# Nanobody mutations against an archaeal HTH marR-type domain-containing protein

The target sequence: MLEAVIGILGRSVFPEDKLRDMVTKYKKNPEQYVRGYNLCDGEHAVIDIAKEIGVAGPTLSPILTDWKDRGIIYEVTKTGGKFYRKLYKLEEKHREQSNEDKVPKPTPTSESALAEQPEKTPSIDN

The starting nanobody, numbered sequentially like the target: DVQLVESGGGLVQPGGSLRLSCAASGDTSDILAMGWYRQAPGKQRELVATILIEGLTYYADSVKGRFTISRDNAKNTVYLQMNSLRPEDTAVYYCNAEKQRGEYSYTLYWGQGTLVTVSS

Modelled complex:
Amino acid sequence: MLEAVIGILGRSVFPEDKLRDMVTKYKKNPEQYVRGYNLCDGEHAVIDIAKEIGVAGPTLSPILTDWKDRGIIYEVTKTGGKFYRKLYKLEEKHREQSNEDKVPKPTPTSESALAEQPEKTPSIDN
Amino acid sequence: DVQLVESGGGLVQPGGSLRLSCAASGDTSDILAMGWYRQAPGKQRELVATILIEGLTYYADSVKGRFTISRDNAKNTVYLQMNSLRPEDTAVYYCNAEKQRGEYSYTLYWGQGTLVTVSS
């Protein structure tokens, strides 16, 4: 019930094209952040969203804080981290691509530098 | 691809200030964020501050209000102004840069580290 009310009011204040613009403005890969926005469901922690969309957690955290400050997500109180919920789901592009199967790498050995030991000039594989 | 060189570390008394610098060179295209991490002896490396290309910043709670990250885009340099230093700020400080690679991946580049010692 509360989520339905938030979605109705959210669409009134932030029509879908305006919300999409706020989510994707200045982003080289807009769909990456549309997916990130839709993963704000109160159940994914920031680091989990970051892994799914292929950015580091410290890169995503300030973006989510900015979205919260602009009113297009809200914080949900939970143990174990900060969780956010979107106002409503944005339309994602469907998988129309040529079936090259460029599946987003969920964890290619590519990034979780938050836990990496800083040896000298360590290189983190993708 | 990207080389990072830190400077500005040293010995300082509690309550003092230091300014760290990190100059990026090489192929700096598609860098999404630069930031500072630190590692104290016997501890894991921890995030200190991050600044995104669009100017958004993030700070660890332990340094909020005392440290300021900033960026000079003309010089491809980020700075960490550290004020009101405490002994627990003693660590090797590492600069990093996050470069976007492909649609859902990135590479992190790290500097060599600069030692900050806060001691009487």
């Amino acid at each position: 019930m509360l989520e339905a009310v938030i979605g109705i009011l959210g669409r009134s204040v932030f029509p879908e094209d305006k919300l999409r613009d706020m989510v994707t403005k200045y982003k080289k890969n807009p769909e990456q952040y549309v997916r990130g926005y839709n993963l704000c469901d109160g159940e994914h922690a920031v680091i989990d969203i970051a892994k799914e969309i292929g950015v580091a957690g410290p890169t995503l955290s300030p973006i989510l804080t900015d979205w919260k400050d602009r009113g297009i997500i809200y914080e949900v109180t939970k143990t174990g981290g900060k969780f956010y919920r979107k106002l409503y789901k944005l339309e994602e592009k469907h998988r129309e691509q040529s079936n090259e199967d460029k599946v987003p790498k969920p964890t290619p050995t590519s990034e979780s530098a938050l836990a990496e030991q800083p040896e000298k000039t360590p290189s983190i594989d993708n | 691809d990207v080389q990072l060189v830190e400077s500005g570390g040293g010995l300082v008394q509690p309550g003092g200030s230091l300014r760290l610098s990190c100059a990026a060179s090489g192929d700096t295209s598609d860098i999404l964020a630069m930031g500072w991490y630190r590692q104290a002896p016997g501890k894991q490396r921890e995030l200190v501050a991050t600044i995104l290309i669009e100017g958004l910043t993030y700070y660890a709670d332990s340094v909020k209000g005392r440290f300021t990250i900033s960026r000079d885009n003309a010089k491809n340099t980020v700075y960490l102004q550290m004020n009101s230093l405490r002994p627990e700020d003693t660590a090797v400080y590492y600069c990093n840069a996050e470069k976007q690679r492909g649609e859902y991946s990135y590479t992190l580049y790290w500097g060599q580290g600069t030692l900050v010692t806060v001691s009487s």

All structures and binding outcomes here are computer predictions, and none has been measured experimentally.

## Y104N

What does Y104N in the binder's CDR3 do? Predicted affinity is about unchanged. Tyrosine lies against target Q32, R35 and I53. In a shifted pose, asparagine keeps I53, loses Q32 and hydrogen bonds to R35, so the new bond may offset the lost packing. The starting design remains the running best.

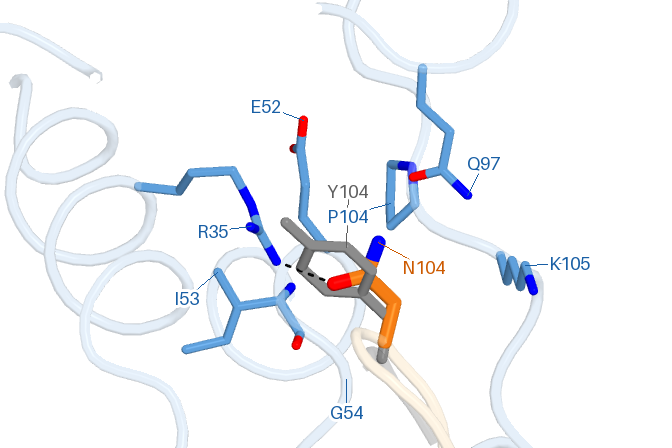
Y104N near target R35 and I53, with the old side chain gray, the new one orange and target residues blue. These views use one predicted model apiece and draw its polar contacts as dashes; the text counts only contacts that most of the models share.

## Y58F

How does Y58F in CDR2 fare? It is a predicted loss. Tyrosine rests on target S61 and P62, whereas phenylalanine keeps only P62 as the pose moves. The mutation removes just a hydroxyl, which suggests that a polar tip suits the neighboring serine.

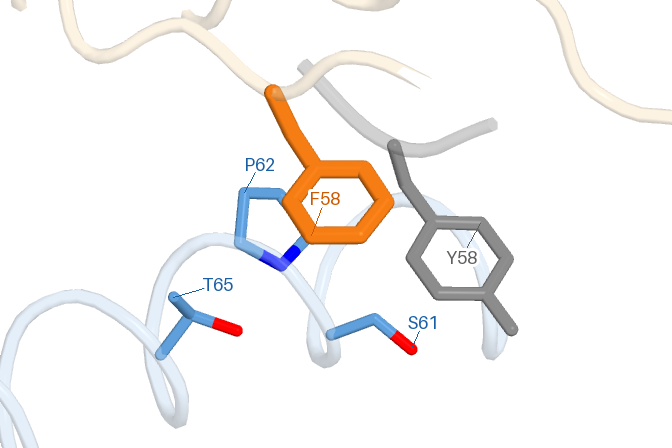
Y58F beside target S61 and P62.

## D30V and L56F

What comes of pairing D30V in CDR1 with L56F in CDR2? The pair is expected to reduce affinity greatly, and the model cannot place the binder reliably. Valine cannot make the salt bridge from D30 to target K28, and phenylalanine may be too bulky where leucine fits against target P62, I63 and D66. Either mutation could be responsible.

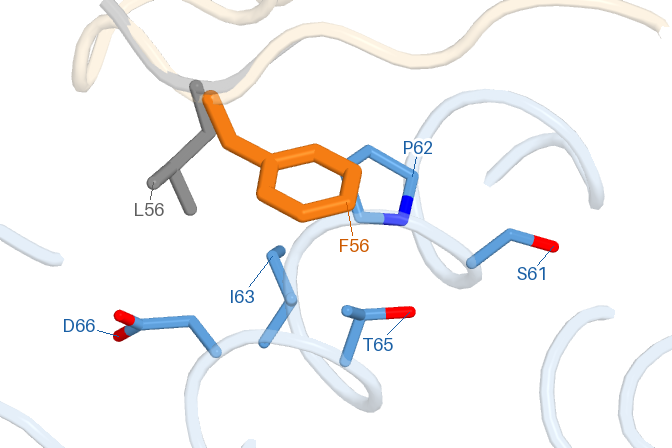
L56F laid onto the earlier pose, near target P62, I63 and D66.

## S105G

Does S105G in CDR3 matter? This design is inferior by the score. Serine and glycine both merely graze target G54, but the pose changes and binder Y104 loses its packing on target I53. Glycine's flexibility may loosen the loop that positions this tyrosine.

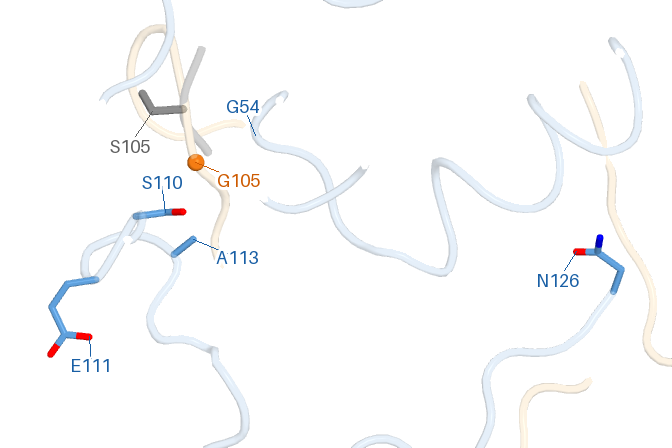
S105G near target G54.

## L52V

What is the effect of L52V in CDR2? It is expected to reduce affinity. Leucine spans target T59, P62 and I63, while the shorter valine reaches only T59. The binder resettles, with its A33 against target T59 and its E54 against target K27, but this apparently does not make up for the lost hydrophobic contact.

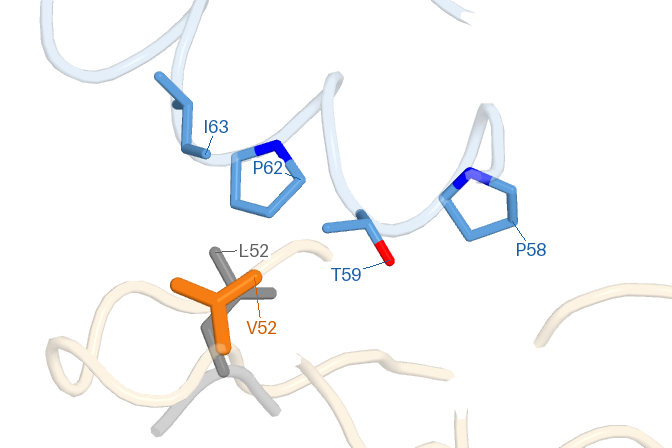
L52V facing target T59, P62 and I63.

## Y58K

How does Y58K in CDR2 compare? It brings a predicted gain and becomes the running best. In an adjusted pose, lysine keeps tyrosine's packing on target S61 and P62 and adds a hydrogen bond to S61. Together with Y58F, this suggests that a well-placed polar end matters more here than an aromatic ring.

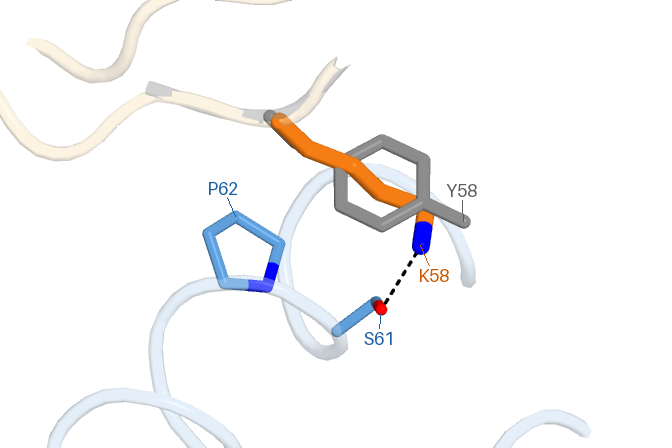
Y58K at target S61 and P62, with the old binder laid onto the new pose.

## T50A and Y104D

What happens with T50A in CDR2 and Y104D in CDR3? The result is a large predicted loss, with no dependable pose. In the running best, T50 only brushes target P58, while Y104 lies against target Q32, I53 and P118. Replacing that broad ring with a small charged group is a plausible cause, but T50A may contribute too.

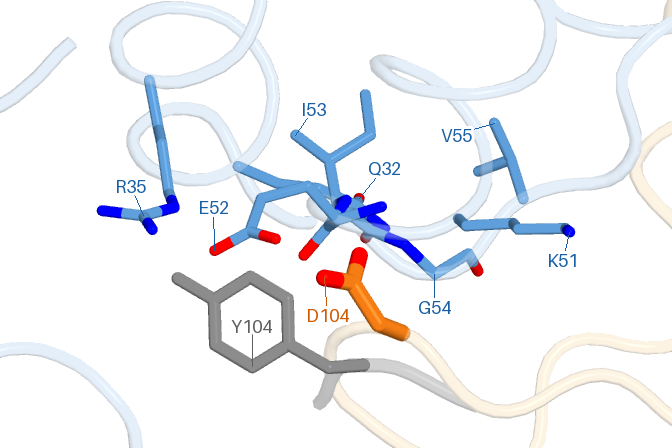
Y104D laid onto the earlier pose, near target Q32, R35 and I53.

## E98H

What follows from E98H in CDR3? The design is far inferior by the score, and its binding position is uncertain. Glutamate packs against target A56 and T59, hydrogen bonding to T59 and to the backbone of A56. A neutral, rigid histidine ring probably cannot reproduce the geometry of that carboxylate.

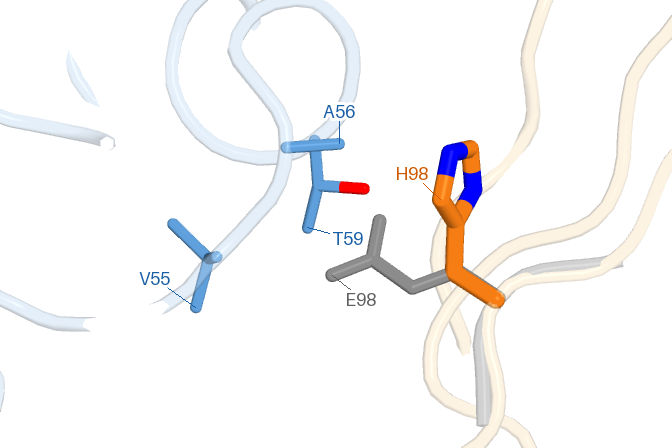
E98H laid onto the earlier pose, near target V55, A56 and T59.

## E103R

How does the CDR3 charge reversal E103R turn out? It is expected to reduce affinity sharply, and no trustworthy complex emerges. Glutamate has only glancing contact with target N29, Q32, I53 and A115, so the contacts do not explain the result. Positive charge may be unwelcome near this lysine- and arginine-rich part of the target.

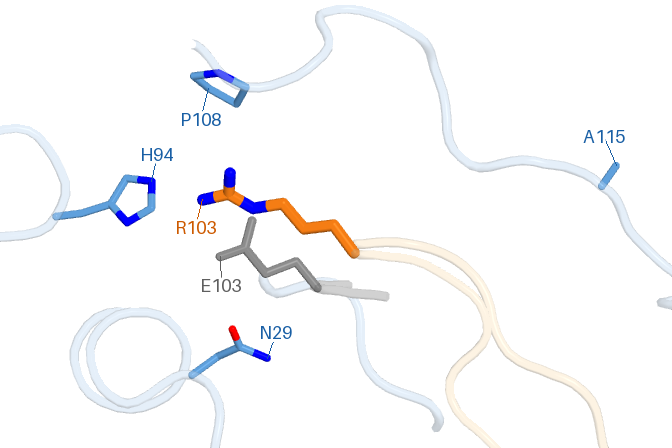
E103R with target N29, H94 and A115.

## E98V and Y104D

What do E98V and Y104D do together in CDR3? They give a large predicted loss and leave the pose unresolved. Valine's side chain cannot make glutamate's hydrogen bonds to target A56 and T59, and aspartate lacks the ring that covers target Q32, I53 and P118. Neither mutation is tested alone, so their shares are unknown.

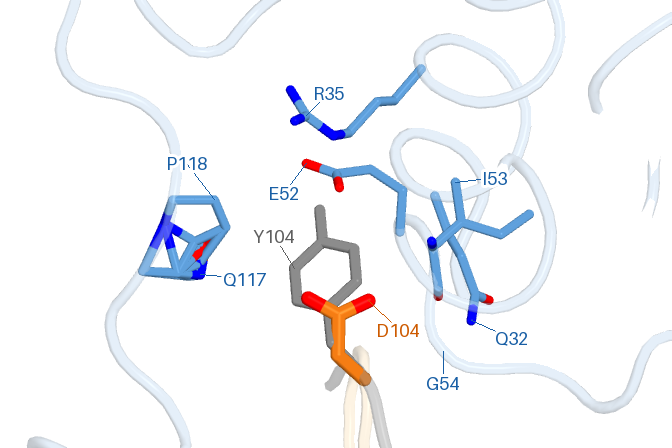
Y104D laid onto the earlier pose, near target Q32, I53 and P118.

## E103D and Y106N

Where does combining E103D and Y106N in CDR3 lead? The pair is expected to enhance affinity, and both mutations join Y58K in the running best. Aspartate replaces glutamate's faint contacts with packing and a salt bridge at target R95. Asparagine trades tyrosine's packing on target G54, V55 and A56 for a hydrogen bond to Q32 and a backbone-to-backbone bond with G54.

The pose shifts, bringing binder L32, L47 and E54 against target T59, P58 and Y26, respectively. Binder L52 leaves target P62, and binder Y104 leaves target I53. The new polar bonds may outweigh these losses, though neither mutation can be credited alone.

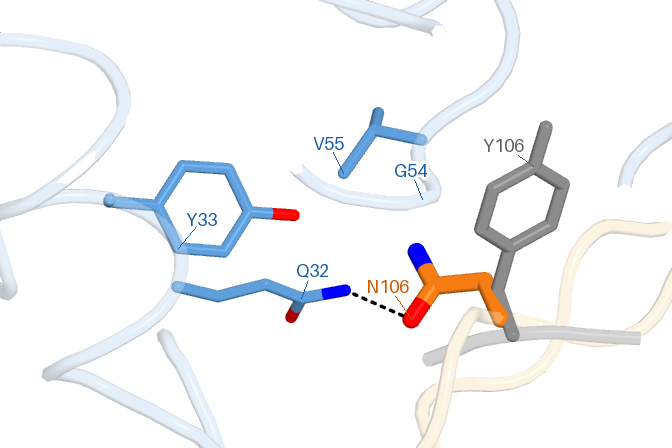
Y106N near target Q32 and G54, with the old binder laid onto the new pose.

## K58L and Y104F

How do K58L in CDR2 and Y104F in CDR3 perform? By the score they are far inferior, and the model finds no convincing placement. Lysine packs on target P58, S61 and P62 and hydrogen bonds to S61, a bond that leucine's side chain cannot make. Y104 only skims target N29 and Q32 in the running best, which makes K58L the likelier cause, though this is unproven.

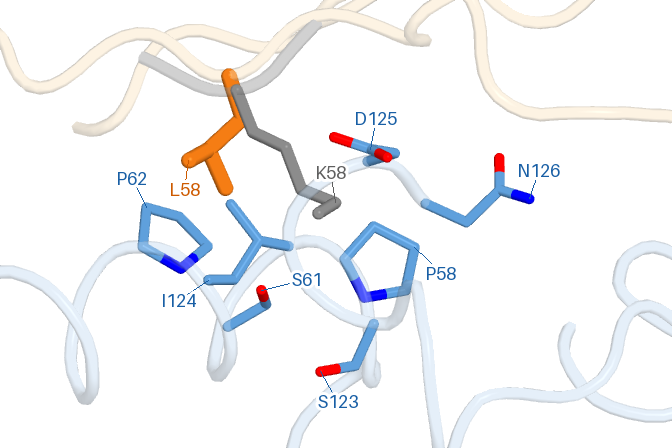
K58L laid onto the earlier pose, near target P58, S61 and P62.

## N106S

What does N106S in CDR3 change? It is superior by the score and is carried into the running best. Serine gives up asparagine's hydrogen bond to target Q32, keeps the backbone pairing with G54 and adds a side-chain bond to the G54 backbone. A short hydroxyl side chain seems well suited to this close approach.

As the pose adjusts, binder L52 regains target P62, binder E98 packs on target V55, and binder D103 forms a backbone hydrogen bond with target N29. Binder L32 and E98 stop packing on target T59, and binder Q100 loses a hydrogen bond to the target K28 backbone.

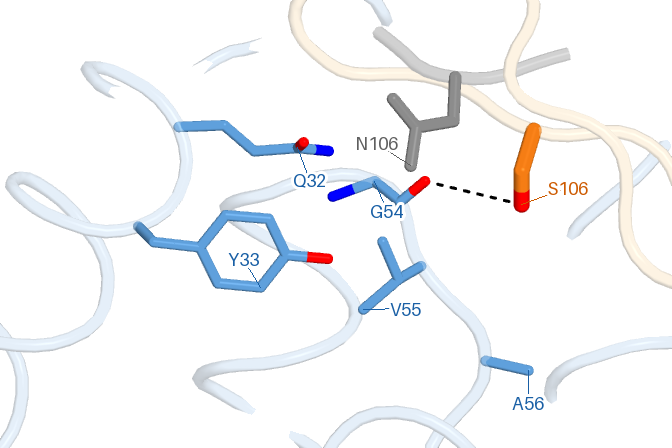
N106S beside target Q32 and G54.

## D30Y and Y104E

What results from D30Y in CDR1 with Y104E in CDR3? A large loss is predicted. Tyrosine at 30 still touches target K28 but forfeits the salt bridge. Glutamate at 104 gains a salt bridge to target R35 but gives up packing on Q32, R35 and I53. The pose moves, breaking the contacts of binder E98 with target V55 and binder D103 with target N29. The new charge pair apparently cannot cover these losses, and either mutation may be to blame.

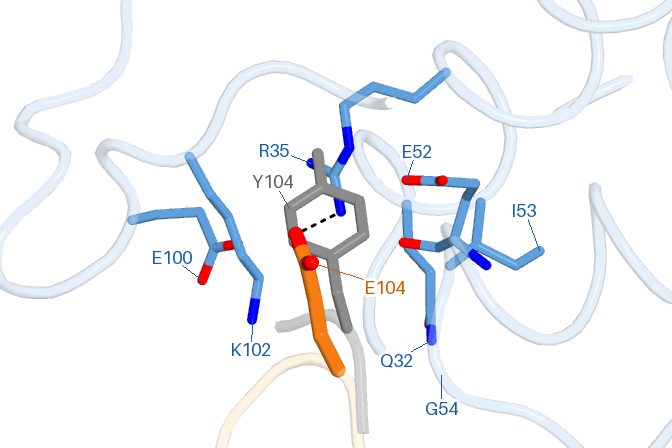
Y104E near target Q32, R35 and I53.

## Y59W and S106R

What about Y59W in CDR2 with S106R in CDR3? Together they are expected to reduce affinity greatly, and the pose becomes unreliable. Binder Y59 has no consistent target contact, whereas S106 is hydrogen bonded to the target G54 backbone. A long, charged arginine may disrupt that close fit, although tryptophan could also act indirectly.

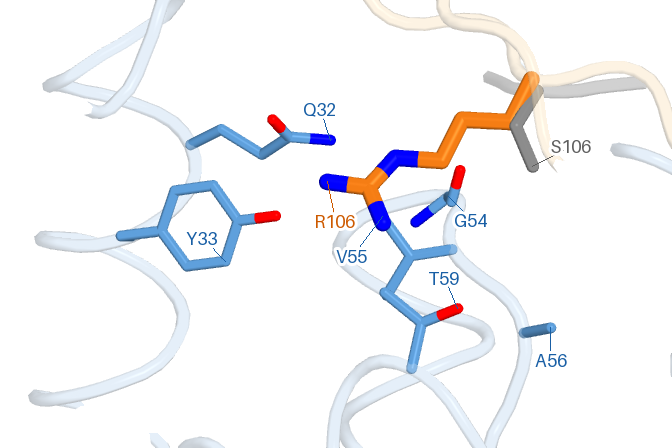
S106R laid onto the earlier pose, near target Q32, G54 and V55.

## The overall best design

The best design carries Y58K, E103D and Y106S, the last reached by way of asparagine. It is far superior to the start by the score, and its interface is predicted with confidence.

Its sequence: DVQLVESGGGLVQPGGSLRLSCAASGDTSDILAMGWYRQAPGKQRELVATILIEGLTKYADSVKGRFTISRDNAKNTVYLQMNSLRPEDTAVYYCNAEKQRGDYSSTLYWGQGTLVTVSS

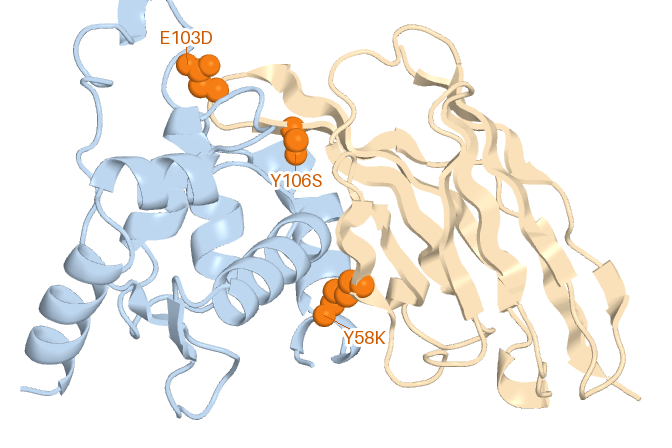
The final complex, with the target pale blue, the binder pale orange and side chains that differ from the start as orange spheres.

## What this target wants from a binder

Along the target helix bearing P58, T59, P62, I63 and D66, the predictions favor hydrophobic cover from binder L47, L52 and L56, with T50 alongside. Position 52 appears to need leucine's reach. Position 58 does best with lysine, which both packs and hydrogen bonds to target S61.

At the target's G54 to A56 loop, they favor precise hydrogen bonding: binder E98 to the A56 backbone and nearby T59, and a small serine at 106 to the G54 backbone. Binder Y104 covers target Q32, R35 and I53, though asparagine does about as well in the starting design. Binder D30 and E54 supply acidic partners for target K28 and K27, while D103 makes a backbone hydrogen bond with target N29.

The predictions disfavor phenylalanine at binder position 58, valine at 52, histidine at 98, arginine at 103 and glycine at 105. Removing the acid at 30, adding one at 104, or placing phenylalanine at 56, leucine at 58, valine at 98 or arginine at 106 also looks risky, though each is seen only alongside another mutation.